# Minibinder variants against a Zunongwangia late embryogenesis abundant protein

Target, a late embryogenesis abundant protein from Zunongwangia (possibly a single domain): MLGGIAAGAAYYFGKDKVKGYSQALENLSFNLKSVNNISFDGLGGLSLKADVQIVNPSNLDLSIPGSMINIQQIEFFTKSGQLLGTANTNINNIAISAQGTKLLQNIPVQIPISQALGNISELLDIVGDSSNLNIATTIEIFGKQFTL

Starting binder, 76 residues: MTEDELFEFFEKNLSEEEVEKMEKIVNSGLNDEEKARAMLEMMGVKKENISDQRVAVMKFYLELIKIFLKKKEEAQ

Computed backbone of the complex, before any changes:
């Protein structure tokens, strides 16, 4: 990941900025803040809306072309590492200032019936406290795709 | 997941005691909200921790249990 990030940053901004942008991306975090609007369609499965926070703790703005974030997919995992559900969404041109945060609200998440059923106790814990869920986010930045 | 796969999942994973407790809740005079809350308490969720979102998840689970119980009766 760091190699791909460094190459992308070098192409976009030149070598002088490579270390800074690599560190900025290495330290980006995506945190589940809340779950709401739970609904179901019989055997069609469970759906919900998630609020996800992006934190940029670096001293670099991610706010110019090439450095803005395009989200392709967010995967939601139980603490045991099982894939619970996915959000296949294209949220583009996300700009985050240095030391800033961005809240993405109402992201639709689909949970297949088999995953909901097999993990019902963990699902109950997650909707009560979102810290019980791990996420993996696939983004596009610097013209390249990364999973953080 | 098919109804047959759902039936086999519950047959394998629920004890007779658990099925009996769930059947009493499903066949009670309670509304779906009250049934979902009773299911949460049976699963060990304290009353003060029963949120609207947990009730929504349990309403989903309750619908699956209804399917299971109907198929269990038909298997006689």
């Amino acid at each position: 990941m760091l190699g791909g990030i460094a190459a992308g940053a070098a192409y976009y901004f030149g070598k002088d900025k490579v270390k800074g942008y690599s560190q900025a991306l290495e330290n980006l975090s995506f945190n589940l803040k809340s779950v709401n609007n739970i609904s179901f369609d019989g055997l069609g499965g469970l759906s919900l809306k998630a609020d996800v926070q992006i934190v940029n703790p670096s001293n670099l703005d991610l706010s110019i072309p090439g450095s803005m974030i395009n989200i392709q997919q967010i995967e939601f995992f139980t603490k045991s590492g099982q894939l619970l559900g996915t959000a296949n969404t294209n949220i583009n041109n996300i700009a985050i200032s240095a030391q800033g945060t961005k809240l993405l609200q109402n992201i639709p998440v689909q949970i297949p019936i088999s995953q909901a059923l097999g993990n019902i106790s963990e699902l109950l814990d997650i909707v009560g406290d979102s810290s019980n869920l791990n996420i993996a986010t696939t983004i596009e930045i610097f013209g390249k795709q990364f999973t953080l | 997941m098919t109804e047959d796969e759902l039936f086999e999942f519950f047959e394998k994973n629920l004890s007779e005691e658990e099925v009996e407790k769930m059947e009493k809740i499903v066949n009670s005079g309670l509304n779906d909200e009250e049934k979902a809350r009773a299911m949460l308490e049976m699963m060990g969720v304290k009353k003060e921790n029963i949120s609207d979102q947990r009730v929504a998840v349990m309403k989903f689970y309750l619908e699956l249990i209804k399917i299971f119980l109907k198929k269990k009766e038909e298997a006689q």

The site was largely hydrophobic, with a helical stretch (I113, L117, I120, L124, V127) beside a loop region (I38, F40, L43) and the strand residue L46. Binder helix 4 lay across both parts, assisted by helices 1 and 3. Every structure and effect reported here was computed, not measured.

## R54I

Relative to the starting design, R54I gave a predicted equivalent binder. On binder helix 4, R54 had packed against target L124 and hydrogen-bonded to its backbone, whereas isoleucine met G128. New backbone hydrogen bonds from binder Q53 to target V35 and binder Y61 to target A116 may have compensated. The starting design was kept.

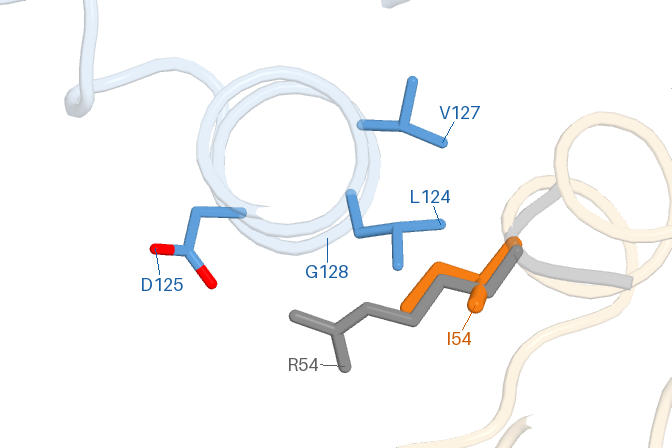
R54I near target L124 and G128, with the old side chain gray, the new one orange and target residues blue. Throughout, dashed lines are the polar contacts of just the one model drawn; the description keeps to bonds found in a majority of the models.

## L64K and I67N

The L64K/I67N mutant looked like a large step backward in the prediction. These helix 4 positions had rested on target I113 and L43, respectively. Both replacements were polar, but the variant could not be placed reliably and neither could be blamed individually.

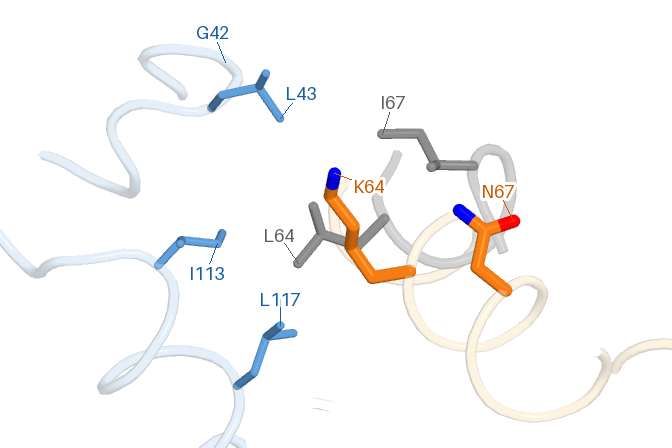
L64K and I67N near target L43 and I113.

## M43I

M43I was tried, and modelled binding dropped. Binder M43, on helix 3, had grazed target I120, S121 and L124. Isoleucine brushed only L124, which binder M58 no longer met. The shorter, branched side chain probably lacked methionine's reach.

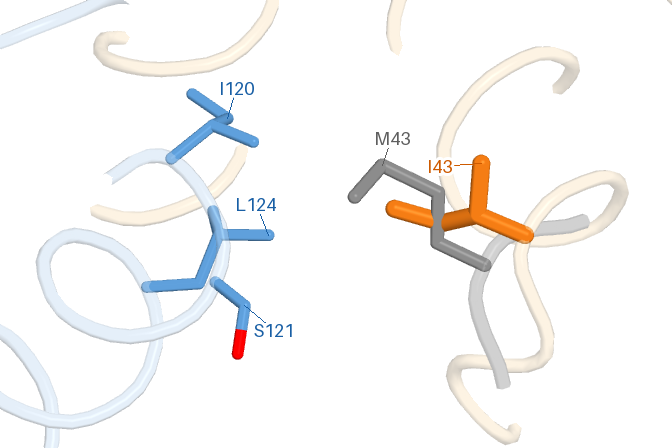
M43I near target I120, S121 and L124.

## Y61F and I67T

With Y61F and I67T, the binder was predicted to grip the target far worse. On helix 4, Y61 had packed against target L117 and I120, and I67 against L43. The pair removed a hydroxyl and shrank a hydrophobic side chain, but no dependable pose showed which mattered.

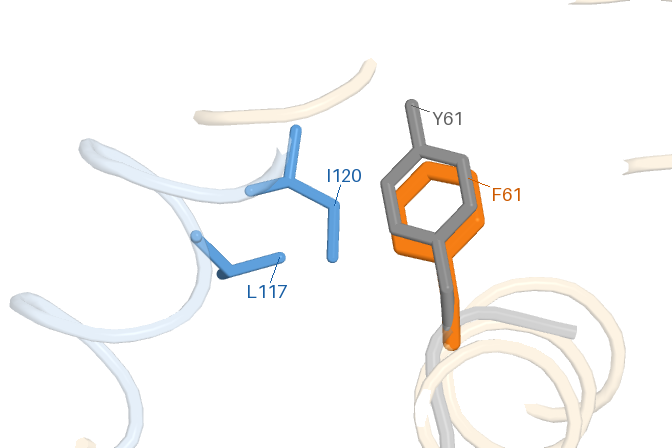
Y61F near target L117 and I120.

## L6A and M43I

Relative to the best design so far, L6A with M43I made a much poorer predicted binder, with no trustworthy pose. Binder L6, on helix 1, had only skimmed target L43 and L117. M43I alone had cost less, so alanine probably added to the damage, perhaps by loosening the binder's own packing.

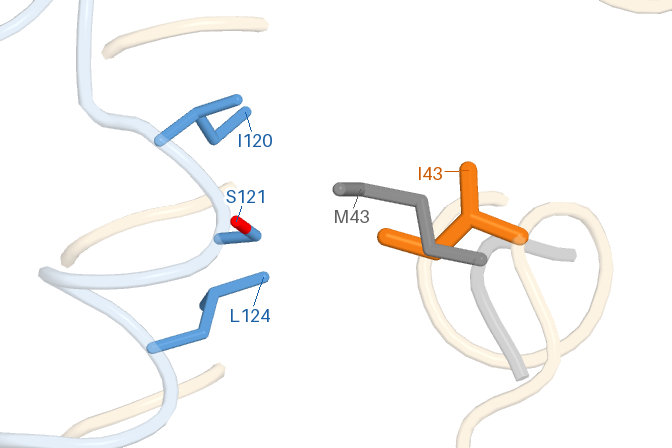
M43I near target I120, S121 and L124.

## L6E and R54K

The L6E/R54K mutant looked like a major setback in the model, and its placement was uncertain. Lysine kept the charge of R54 beside target L124, while glutamate introduced a charge near target L43 and L117. Since position 54 had tolerated isoleucine, L6E was the likelier cause.

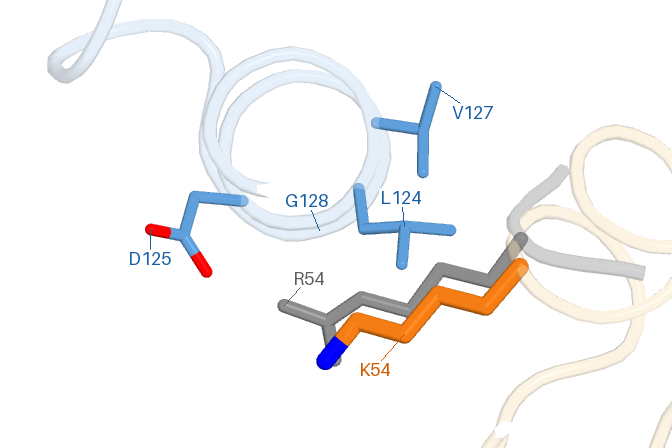
R54K near target L124, D125, V127 and G128.

## A56Y and I67A

When A56Y and I67A were tried, predicted binding fell. On helix 4, tyrosine extended alanine's contact with target I38 to S39 and F40, hydrogen-bonding to the F40 backbone. However, binder K59 and E63 lost F40, and A67 no longer reached target L43. These losses may have outweighed the gains.

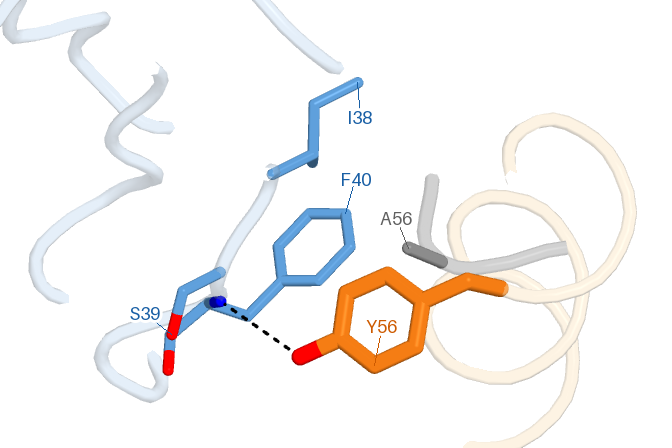
A56Y near target I38, S39 and F40.

## F9W and S51T

With F9W and S51T, the binder was predicted to grip better. On helix 1, tryptophan packed against target L117 as phenylalanine had, while loop position 51 made no lasting target contact either way. The larger ring may have covered the leucine better, though the contacts did not explain the gain. Both replacements were carried forward.

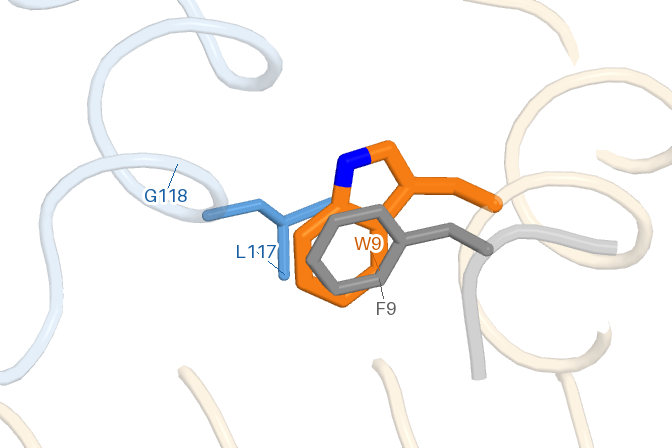
F9W near target L117 and G118.

## V57I and F60M

Relative to the new best design, V57I with F60M gave an equivalent predicted binder. Both sat on helix 4. Isoleucine added target I38, I120 and L123 to valine's L124 and V127. Methionine kept target F40 and L46 but lost I113 and A116, while binder L64 picked up F40 and I113. The changes may have balanced, and neither replacement was kept.

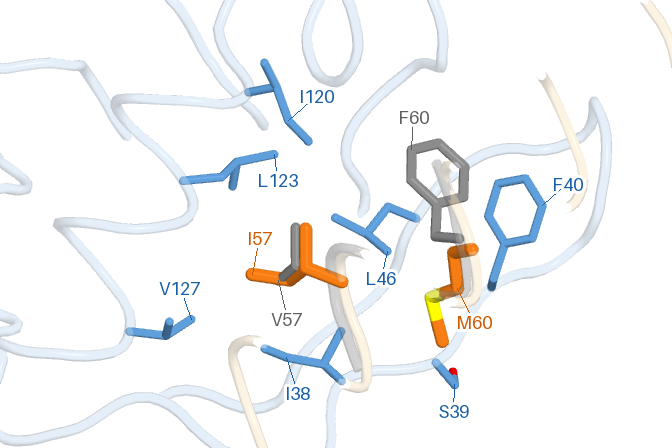
V57I and F60M near target I38, F40, L46, I120 and L123.

## M43Y and V57W

The M43Y/V57W mutant looked like a large step backward in the prediction. Binder Y43 added target I120 to its L124 contact. W57 left target V127, spread as far as F40, L46 and A116, and hydrogen-bonded to the I120 backbone. Meanwhile, binder A56 lost target I38, F60 lost A116 and E63 lost F40, suggesting that the added bulk displaced neighbours.

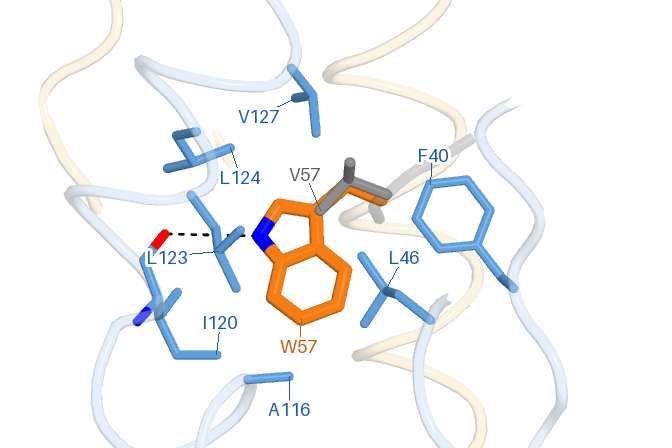
V57W near target F40, L46, A116, I120 and L123.

## V57I

V57I was tried alone, and modelled binding held steady. Isoleucine again reached target I38, I120 and L123 in addition to L124 and V127. There seemed to be room for an extra carbon but no reward for it, and valine stayed.

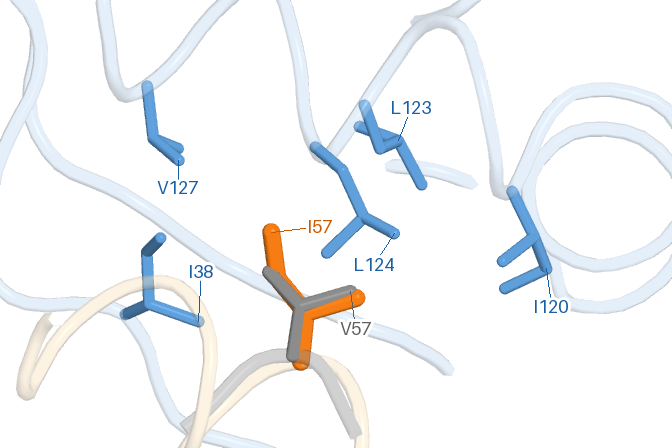
V57I near target I38, I120, L123, L124 and V127.

## F60L

With F60L, the binder was expected to grip far worse. Leucine retained target F40 and L46 but lost I113 and A116, apparently failing to bridge the two halves of the site. Methionine had lost the same contacts without penalty, so these alone did not explain the drop. Its flexibility, or the accompanying V57I, may have helped.

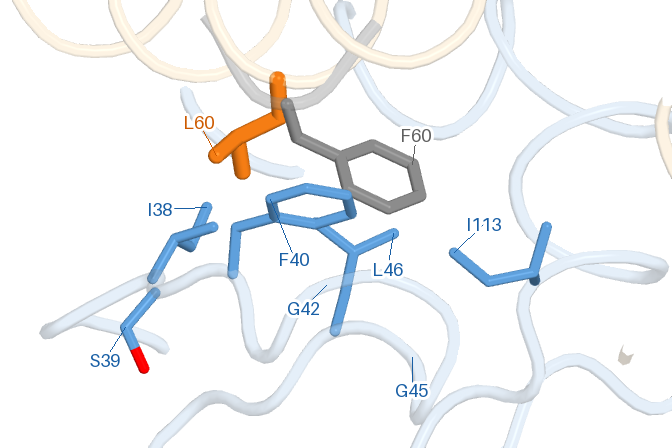
F60L near target F40, L46 and I113.

## M1F and W9I

Relative to the best design so far, M1F with W9I made a much poorer predicted binder. The binder's terminal M1 had lain against target I113, S114 and L117, with W9 also on L117. Either a rigid ring at the terminus or the loss of tryptophan could have spoiled this patch, but no reliable pose emerged.

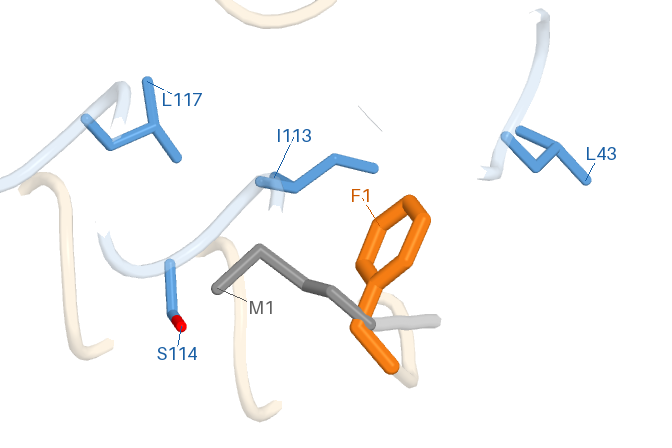
M1F near target I113, S114 and L117.

## F60Q and Y61R

The F60Q/Y61R mutant looked like a severe setback in the model and could not be placed with confidence. The two helix 4 rings had covered target F40, L46, I113, A116, L117 and I120. Polar and charged side chains probably suited this oily surface badly.

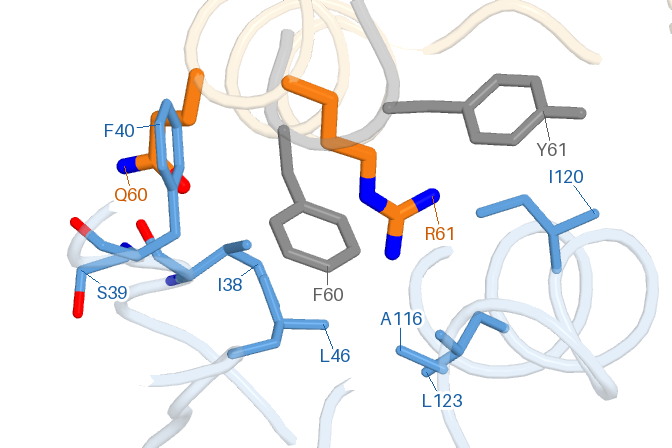
F60Q and Y61R laid onto the earlier design's pose, near target F40, L46, A116 and I120.

## E3D and L40F

E3D and L40F were tried, and computed binding declined. On helix 1, the shorter aspartate only grazed target L43, where glutamate had packed. On helix 3, phenylalanine kept leucine's contact with target L124, but binder M43 and M58 lost that residue, and binder F10 lost target L117. A new salt bridge from binder R54 to target D125 apparently did not offset the altered packing.

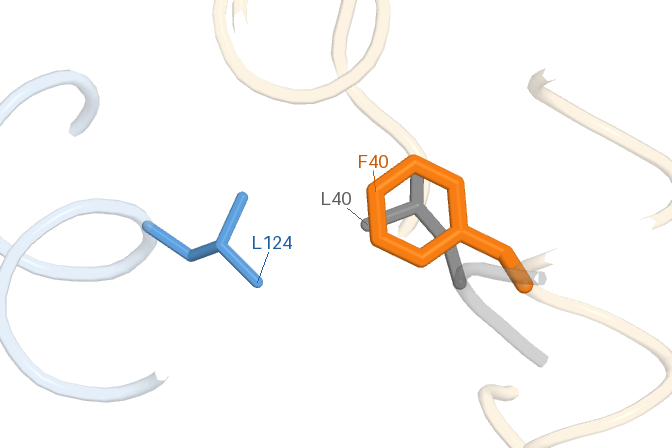
L40F near target L124.

## R54W and F60L

With R54W and F60L, the binder was predicted to grip far worse, and its pose was unreliable. Tryptophan replaced the arginine that hydrogen-bonded to target L124, while leucine removed the ring beside target F40 and L46. F60L had been very costly alone, so little could be concluded about R54W.

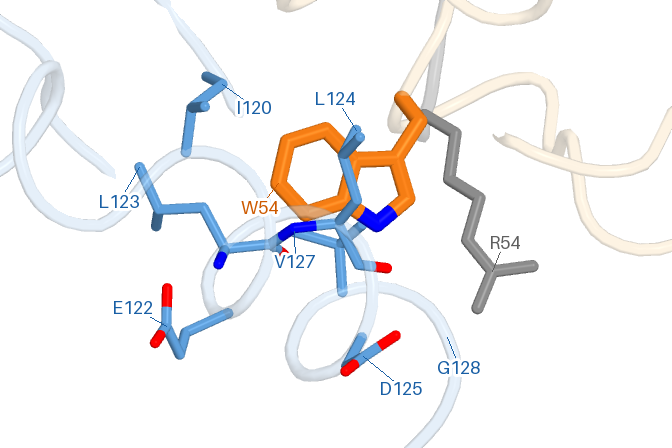
R54W laid onto the earlier design's pose, near target L124, D125 and G128.

## L64K

Relative to the best design so far, L64K made a better predicted binder. In that design, leucine had packed on target L117. Lysine kept this contact, added I113 and hydrogen-bonded to the backbones of target G42 and G44. Its hydrocarbon stem seemed to suit the hydrophobic edge while its amine reached the loop's carbonyls.

L64K was carried forward. Its earlier poor showing may have reflected I67N, although that variant also lacked F9W and S51T.

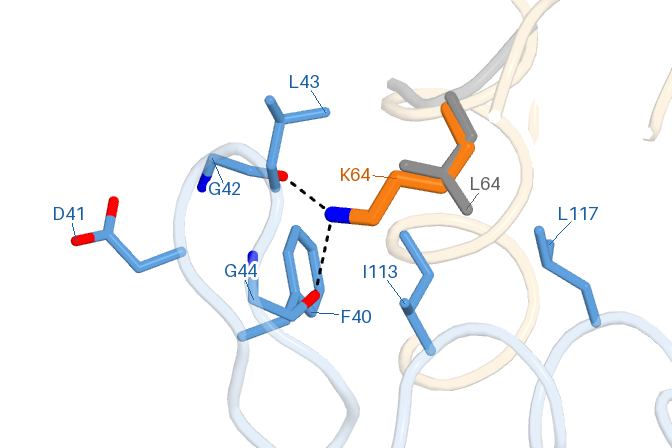
L64K near target G42, G44, I113 and L117.

## M58A and E63Q

The M58A/E63Q mutant looked like an improvement in the prediction. On helix 4, alanine gave up methionine's contact with target L124, and glutamine packed on target F40 as glutamate had. Binder M43 and F60 both gained target I120. Less bulk may have allowed closer seating, or removing a charge near target D41 may have helped, but the replacements were not tested separately. Both were kept.

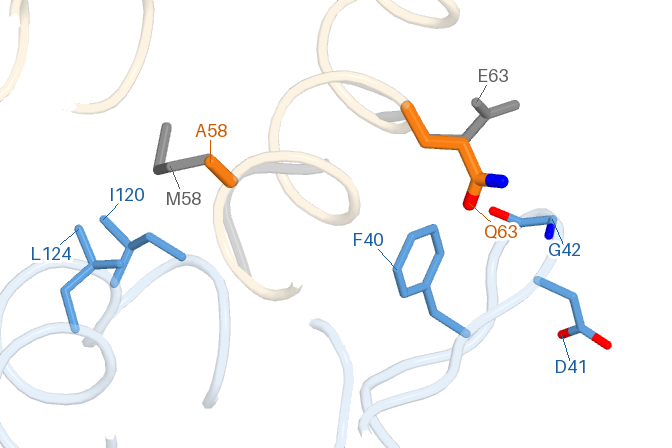
M58A and E63Q near target F40, D41, I120 and L124.

## The resulting design

The best design overall carried F9W, S51T, M58A, E63Q and L64K. It was predicted to bind far better than the start, with a confidently modelled interface.

Final sequence: MTEDELFEWFEKNLSEEEVEKMEKIVNSGLNDEEKARAMLEMMGVKKENITDQRVAVAKFYLQKIKIFLKKKEEAQ

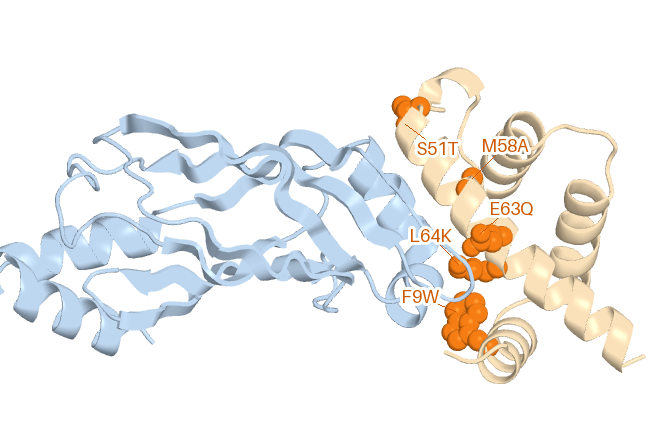
The final complex, with the target pale blue, the binder pale orange and side chains that differ from the start as orange spheres.

## What this target wants from a binder

The predictions favored a hydrophobic centre on binder helix 4: valine or isoleucine at 57 against target I120, L123, L124 and V127, phenylalanine at 60 bridging target F40 and L46 to the helical stretch, and tyrosine at 61 over target L117 and I120. Around it, the best design placed W9 on target L117, and L40 and a flexible M43 on target L124.

At the rim, they favored lysine at binder position 64, able both to pack and to hydrogen-bond to the target's glycine-rich loop. A58 and Q63 were favored as a pair, while position 54 accepted arginine or isoleucine.

The clearest replacements to avoid were F60L and M43I, each unfavorable alone. Paired replacements also argued, less directly, against polar residues at binder positions 60 and 61, large rings at 43 and 57, and giving up L6 or I67. More contacts did not by themselves mean better predicted binding.